Student: A tyrosine on a target helix sits amid the site I am studying, flanked by a tryptophan and two arginines. The target is a CPCC family cysteine-rich protein from an unclassified Phenylobacterium: MTAETERTPSWPCACCGCATLKFSPWEDGHEGCPVCCWTDDQVQSRDPNFPGGANDVSLSEARENYRKLGVSDPQWIAYARPPRPDETPV

The starting binder is an antibody Fv: VH: EVQLQQSGPGLVKPSQTLSLTCAISGDSIIGDFIFWNWIRQSPSRGLEWLGRTRYDGRVTNDYAVSVKSRITINPDTSKNQFSLQLNSVTPEDTAVYYCARIARIIAGKKSRFVADVWGQGTMVTVSS VL: QAVVTQPASVSGSPGQSITISCTGTSSDVRYFGSVSWYQQHPGKAPKLIIYENSERPSGISYRFSGSKSGNTASLTISGLQAEDEANYYCSSDASGTSFGGGTKVTVL

Folding the sequences together gives this model.
Amino acid sequence: MTAETERTPSWPCACCGCATLKFSPWEDGHEGCPVCCWTDDQVQSRDPNFPGGANDVSLSEARENYRKLGVSDPQWIAYARPPRPDETPV
Amino acid sequence: EVQLQQSGPGLVKPSQTLSLTCAISGDSIIGDFIFWNWIRQSPSRGLEWLGRTRYDGRVTNDYAVSVKSRITINPDTSKNQFSLQLNSVTPEDTAVYYCARIARIIAGKKSRFVADVWGQGTMVTVSS
Amino acid sequence: QAVVTQPASVSGSPGQSITISCTGTSSDVRYFGSVSWYQQHPGKAPKLIIYENSERPSGISYRFSGSKSGNTASLTISGLQAEDEANYYCSSDASGTSFGGGTKVTVL
């Protein structure tokens, strides 16, 4: 846990594209994006239409939800936040 | 074992400010997916969420519409605690006040948010 | 304004089963997320007894079970005992931290 909390976020979230993740999507950690609440999942990243895994919706659906609502899944709407300037995609 | 220990006065006069503190042990107030909440309970309203703070290097606060004009929640990272200030109280603010943690967990393979730790409660009476 | 609703009271005899409903008020069921249930005895803080609709934290009796279908979640207490007399609150993740009005369980 201490190594995770000491890394600077630099990896884009597969759902929202914001630079919010401290670990690459191919590392085993199920890291959560604080902007859109997507949980990083290797299977869903590899197959964007797969609806299982750490998230209740596929990555494709999560991306559409983010575009429309600012969150990967409507059930998490209360936990999402806007990206910070240093988190936005370039 | 995460524990939340509340402190603050139990009697507040009308028009004054209610001020409570929640001290955190066994966890850090700093976290991407940890929300520190104030919830109150009265016979007439039941459990009523008042607001929360999240500190992940920057503070993000959300407050219930019903109290938004009177409430402030502040994290104190140096003391690992967070506070509630509710201004201009009336007898209708008489309640038991709780602090609670809502955290992201991985349950099985799924990510979920749960209110798994509560403070002991502080009875606050607003009366002259 | 409640985002979820519960009956005000439910009663049962010792040894029987009772069920408490928790219904989302939003017409869009996608906003009715996973449900948590809390038990509260008088003078005590609420205690989490069910999360993710049906999961029990460590130390919670198997007599407590939960389910969710559509816009309604249910908490069932089987083998009702005197110590189950308490208030029970539901909360939905989609509601953030909004709680139901609570259900008083009375053991007859």

Tutor: All structures and outcomes here are computational predictions, not assay results. H: and L: mark the heavy and light chains, each numbered sequentially; unprefixed residues are the target's.

Student: Round one is H:F35S/H:R58M/H:R104Q/L:G33E. H:Phe35 packs on Tyr79, H:Arg58 on Arg84, H:Arg104 hydrogen-bonds to His30 and Thr39, and L:Gly33 grazes Gln75. Weaker or stronger?

Tutor: Much weaker, most likely. No reliable pose emerges. Losing the ring and those hydrogen bonds could matter, but the mutations cannot be separated.

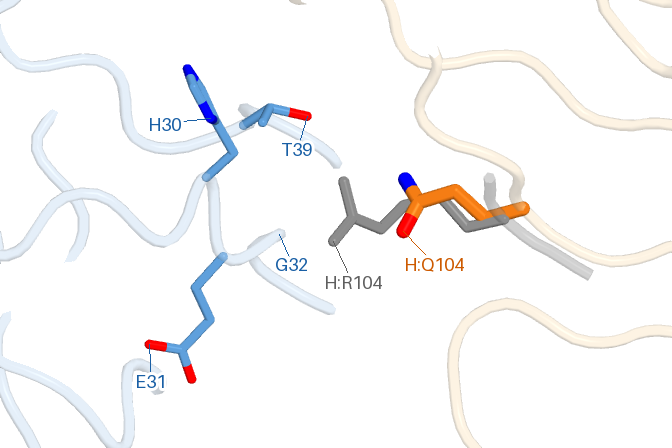
H:R104Q near His30 and Thr39, with old side chains gray, new ones orange and target residues blue. These views use one predicted model apiece and draw its polar contacts as dashes; the discussion ignores those that don't recur across predictions.

Student: H:D32G/H:R54Y/H:R112K/H:F113I? H:Asp32 brushes Lys22 and Pro34, H:Arg54 bonds to the Pro34 and Tyr79 backbones, H:Arg112 pairs with Asp56, and H:Phe113 packs on Trp76 and Tyr79. How does binding change?

Tutor: It erodes sharply in the prediction, leaving no trustworthy pose, perhaps because several anchors change together.

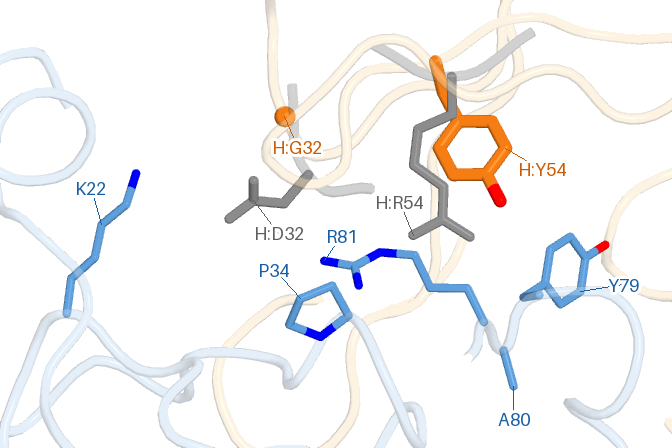
H:R54Y/H:D32G overlaid on the earlier pose, near Lys22, Pro34 and Tyr79.

Student: H:R54F/H:R112K replaces just those two arginines. Worse or better?

Tutor: Far worse, the prediction says, again without a dependable pose. Phenylalanine cannot make H:Arg54's side-chain hydrogen bonds, though the lysine may share the blame.

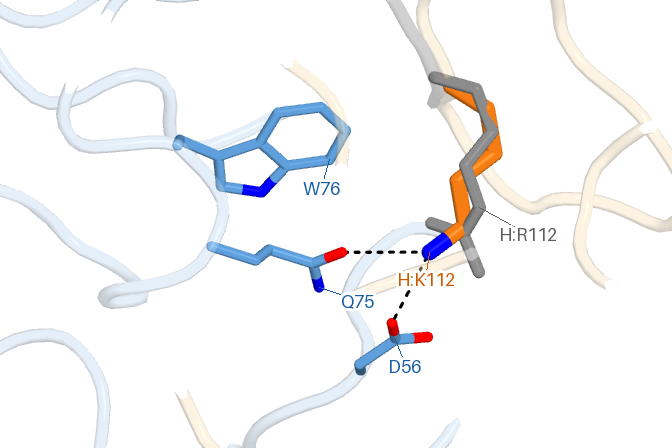
H:R112K beside Asp56 and Trp76.

Student: H:R58D/H:F113Y changes the residues against Arg84 and against Trp76 and Tyr79. Weaker or stronger?

Tutor: Probably neither; roughly equal. H:Asp58 forms a salt bridge with Arg84 and H:Tyr113 keeps the packing, but lost light-chain contacts may offset any gain. The start remains the working design.

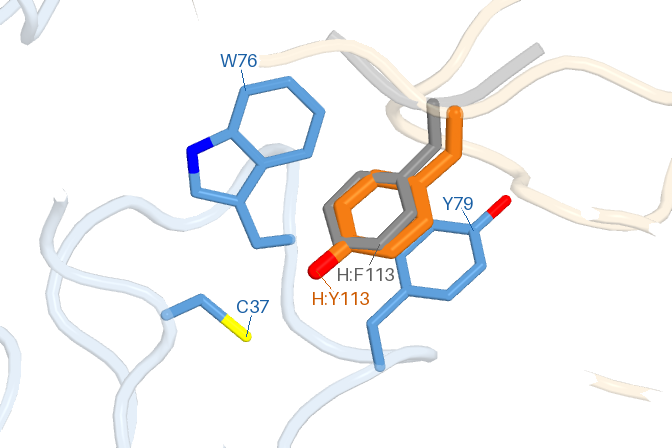
H:F113Y among Cys37, Trp76 and Tyr79.

Student: What does H:D32K do, where the aspartate only skims Lys22 and Pro34?

Tutor: It severely erodes predicted binding, and no convincing pose remains. A positive charge probably suits the neighborhood of Lys22 and the target's arginines poorly.

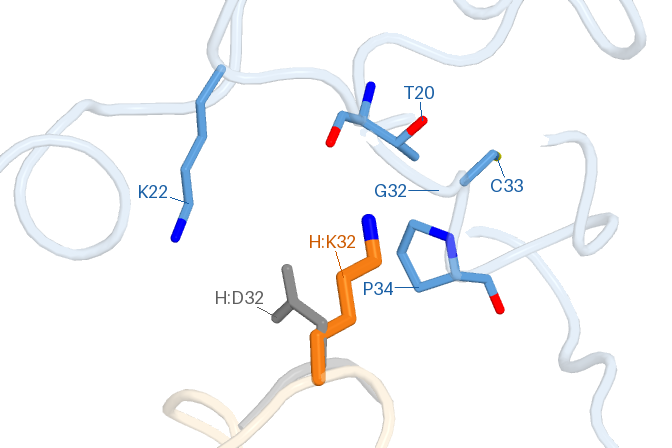
H:D32K overlaid on the earlier pose, near Lys22 and Pro34.

Student: H:I106F alters a CDR-H3 residue that grazes His30. Worse or better?

Tutor: Better, as modelled. The phenylalanine packs on His30 and Ala54, its broad ring apparently covering surface that isoleucine misses. This becomes the working design.

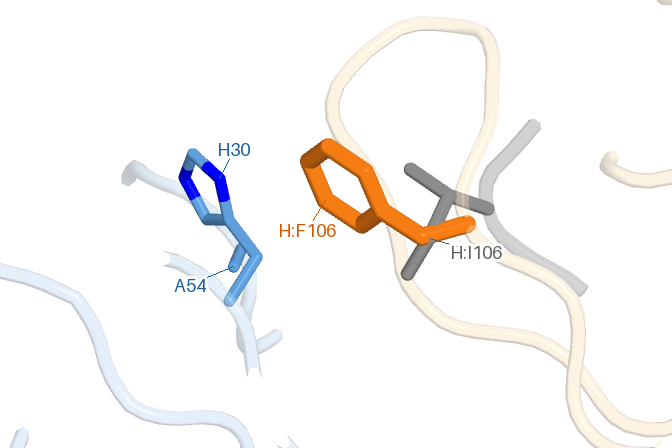
H:I106F beside His30 and Ala54.

Student: H:D56H/H:S111T/H:R112Y/L:G96D? H:Asp56 pairs with Arg81 and Arg84, H:Ser111 bonds to Thr39 and Ala54, H:Arg112 pairs with the target's Asp56, and L:Gly96 has no steady partner. Weaker or stronger?

Tutor: Weaker, most likely. H:His56 still hydrogen-bonds to Arg84, and H:Thr111 to Thr39, but those salt bridges and the Ala54 backbone bond disappear, plausibly explaining the decline.

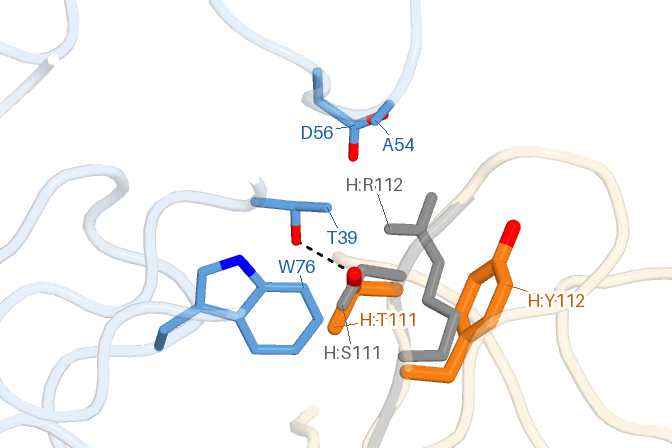
H:S111T/H:R112Y near Thr39, Ala54, Asp56 and Trp76.

Student: L:Asp93 lightly touches Gln75, Trp76 and Tyr79. What does L:D93N do?

Tutor: It erodes computed binding. Asparagine packs on Trp76, yet H:Ser111 loses its Ala54 bond and H:Phe33 leaves Cys37. The negative charge may help position the neighboring loops.

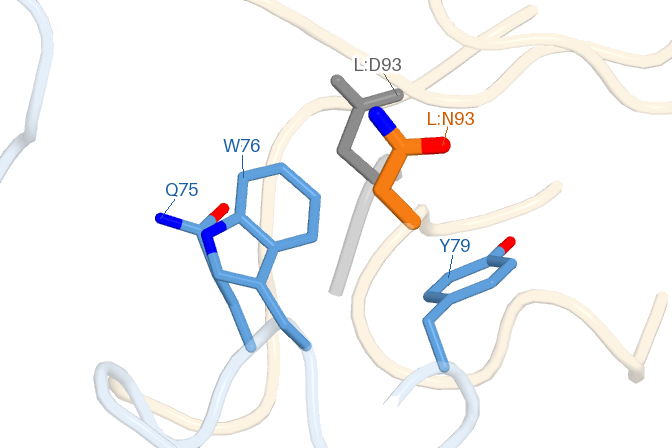
L:D93N beside Gln75, Trp76 and Tyr79.

Student: L:D93E/L:G96S changes that same aspartate and the partnerless glycine. Worse or better?

Tutor: Better, by prediction, and both mutations are carried forward. Glutamate keeps the charge and L:Val29 now packs on Pro74, but neither new residue makes a firm contact, so the gain is largely unexplained.

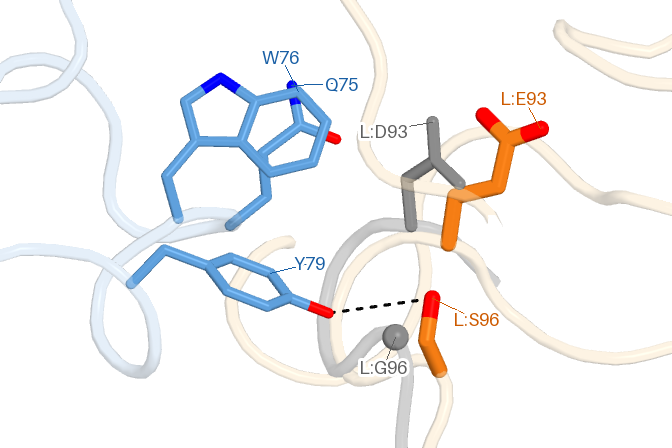
L:D93E/L:G96S near Gln75, Trp76 and Tyr79.

Student: H:D32E/H:F33L/H:F106W/H:F113W? H:Asp32 now pairs with Arg81 and Arg84, H:Phe33 covers Gly32 through Pro34, H:Phe106 covers His30 and Ala54, and H:Phe113 meets Trp76 and Tyr79. Weaker or stronger?

Tutor: Much weaker, most likely. H:Glu32 keeps the bridges but nears Glu87, and H:Leu33 holds only Pro34. H:Trp106, H:Lys110 and H:Ser111 all lose contacts with Ala54, suggesting that the bulky tryptophans displace CDR-H3.

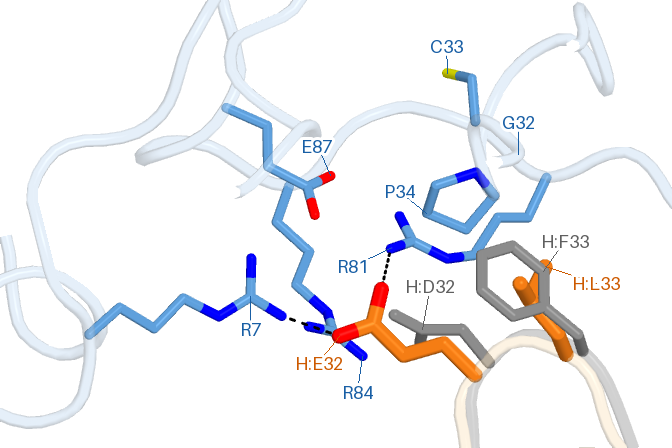
H:D32E/H:F33L near Pro34, Arg81, Arg84 and Glu87.

Student: H:R58Y/H:F106G/H:R112K/L:S95Q? H:Arg58 lies near Arg81 and Arg84, H:Phe106 packs on His30 and Ala54, H:Arg112 meets Asp56 and Trp76, and L:Ser95 brushes Tyr79. How does binding change?

Tutor: It is expected to erode greatly. H:Lys112 preserves both contacts and H:Tyr58 packs on Arg84, but H:Gly106 holds nothing, making the missing ring my main suspect.

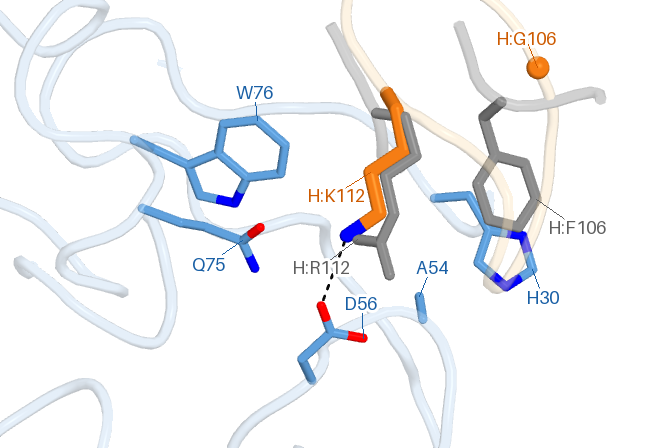
H:R112K/H:F106G near His30, Ala54, Asp56 and Trp76.

Student: H:K109F/H:S111L? H:Lys109 skims Gly53 and Ala54, while H:Ser111 bonds to Thr39 and Ala54. Worse or better?

Tutor: Far worse, as modelled. Both replacements touch only loosely, and both of the serine's bonds vanish, as does H:Arg104's to Thr39. This spot seems to need a small polar residue.

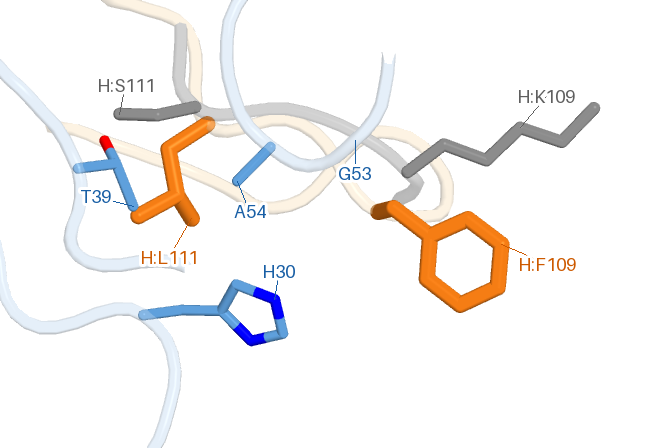
H:S111L/H:K109F near His30, Thr39, Gly53 and Ala54.

Student: H:F33M/H:R52T/H:R54W/H:S111F? H:Phe33 covers Gly32 through Pro34, H:Arg52 grazes Ala78 and Tyr79, H:Arg54 bonds to Tyr79's backbone, and H:Ser111 to Thr39 and Ala54. Weaker or stronger?

Tutor: Much weaker, most likely. H:Met33 adds Cys37 and H:Phe111 packs on His30 and Thr39, but the hydrogen bonds from positions 54 and 111 are gone. Packing apparently cannot replace them.

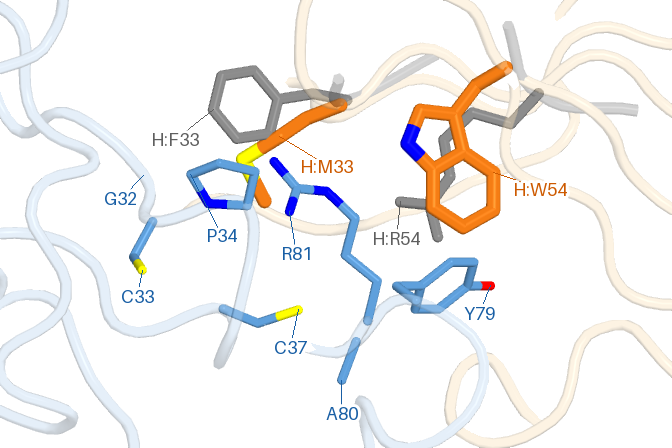
H:F33M/H:R54W near Pro34, Cys37, Tyr79 and Arg81.

Student: H:D32L/H:R54S/H:S111Y/H:R112H replaces the partners of Arg81 and Arg84, Tyr79, Thr39, and Asp56, respectively. What happens to binding?

Tutor: It erodes heavily in the prediction, and the pose shifts. H:Tyr111 bonds to His30's backbone, but the salt bridges at positions 32 and 112 go, H:Ser54 loses touch, and H:Arg104 loses both hydrogen bonds. Probably too many polar anchors fail together.

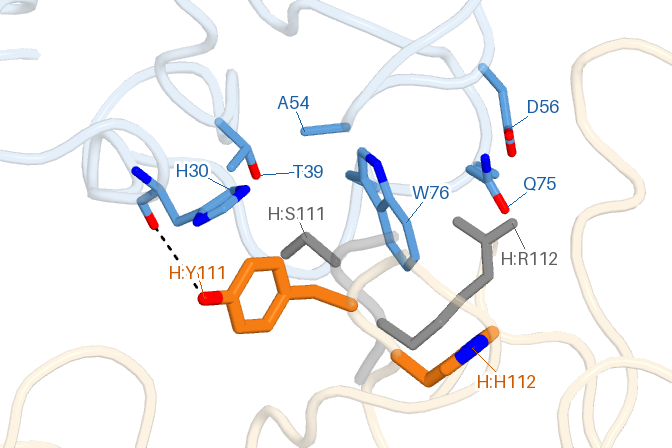
H:S111Y/H:R112H near His30, Thr39, Asp56 and Trp76.

Student: H:R52Y changes the arginine grazing Ala78 and Tyr79. Worse or better?

Tutor: Worse, by prediction. Tyrosine bonds to Ala78's backbone, but H:Asp32 loses Pro34 and Arg81, and H:Phe106 loses Ala54. The local gain may cost fit elsewhere.

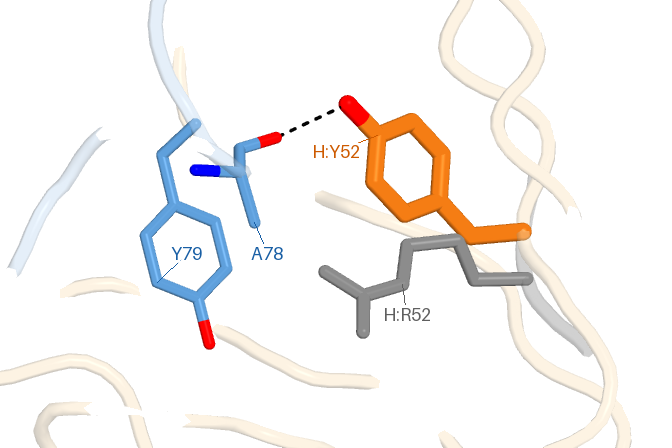
H:R52Y beside Ala78 and Tyr79.

Student: H:F33L/H:R52Y/H:R58E/H:R112H? The old residues cover Gly32 through Pro34, graze Ala78, face Arg81 and Arg84, and meet Asp56 and Trp76, respectively. Weaker or stronger?

Tutor: Stronger, most likely, and all four join the working design. H:Leu33 packs on Gly32 and Pro34, H:Tyr52 bonds to Ala78, and H:Glu58 packs on Arg84, while H:His112 has no steady partner. Relieved charge repulsion may help, though no mutation earns sole credit. H:R52Y hurts alone, so context evidently matters.

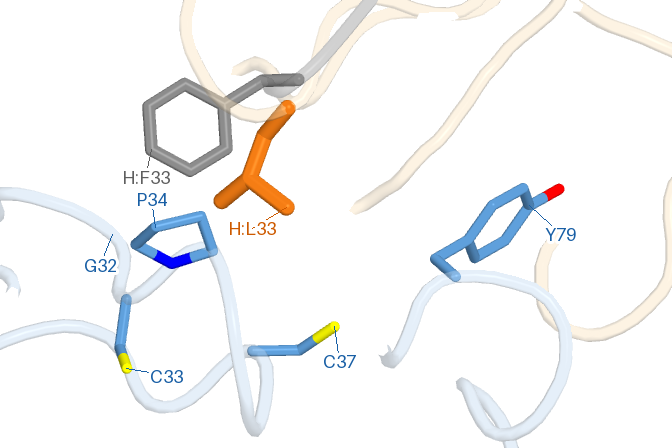
H:F33L beside Gly32, Cys33 and Pro34.

Student: H:E58F/H:F106R/L:Y31D/L:S96A? H:Glu58 packs on Arg84, H:Phe106 on His30 and Ala54, and L:Tyr31 on Pro74, while L:Ser96 now hydrogen-bonds to Tyr79. How does binding change?

Tutor: It erodes steeply, as computed. H:Phe58 keeps Arg84, but H:Arg106 holds only His30, L:Asp31 leaves Pro74, and L:Ala96 loses the hydrogen bond. H:Ser111 loses both its bonds too, so the damage is probably cumulative.

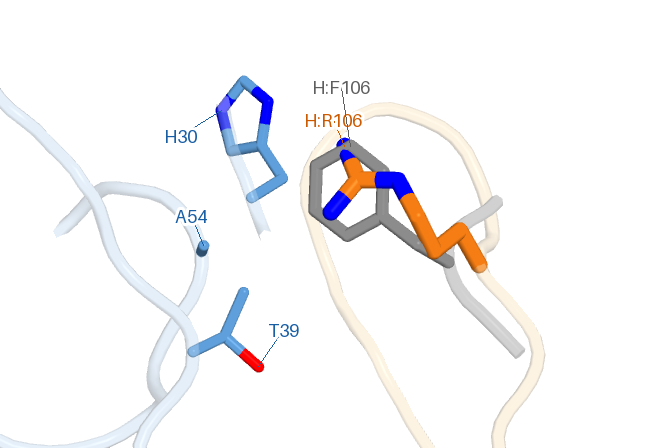
H:F106R near His30, Thr39 and Ala54.

Student: Which design is best overall?

Tutor: The one from round sixteen, carrying H:F33L/H:R52Y/H:R58E/H:I106F/H:R112H/L:D93E/L:G96S. It has a confidently modelled interface and is predicted to bind far better than the start: VH: EVQLQQSGPGLVKPSQTLSLTCAISGDSIIGDLIFWNWIRQSPSRGLEWLGYTRYDGEVTNDYAVSVKSRITINPDTSKNQFSLQLNSVTPEDTAVYYCARIARIFAGKKSHFVADVWGQGTMVTVSS VL: QAVVTQPASVSGSPGQSITISCTGTSSDVRYFGSVSWYQQHPGKAPKLIIYENSERPSGISYRFSGSKSGNTASLTISGLQAEDEANYYCSSEASSTSFGGGTKVTVL

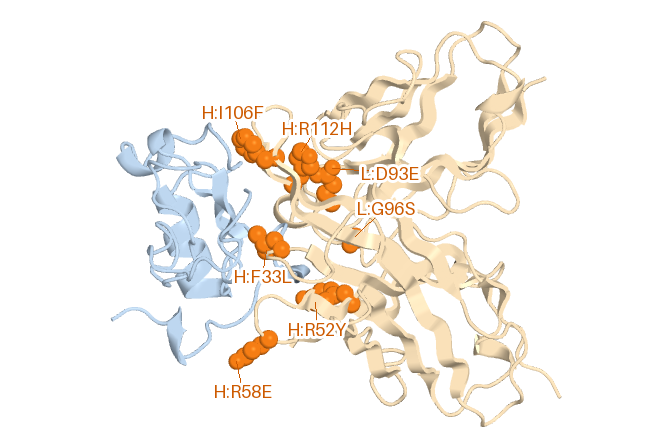
The final complex, target pale blue and binder pale orange, with side chains that differ from the start as orange spheres.

Student: What does this target want from a binder?

Tutor: The predictions favor hydrophobic packing around Tyr79 from H:Phe35, H:Ile102 and H:Phe113, with H:Phe106 on His30 and Ala54, and L:Tyr31 on Pro74. They favor hydrogen-bond donors reaching the target's backbone from H:Arg54, H:Arg104 and H:Lys110, which also pairs with Asp56, and a small H:Ser111 against Thr39 and Ala54. Acidic residues suit H:56 and H:58, facing the target's arginines, as well as H:32 and L:93, whereas the salt bridge at H:112 appears dispensable.

They disfavor lysine at H:32 and asparagine at L:93. Replacing H:Arg54 or H:Phe106 and enlarging H:Ser111 also look best avoided, though that evidence comes only from combined mutations.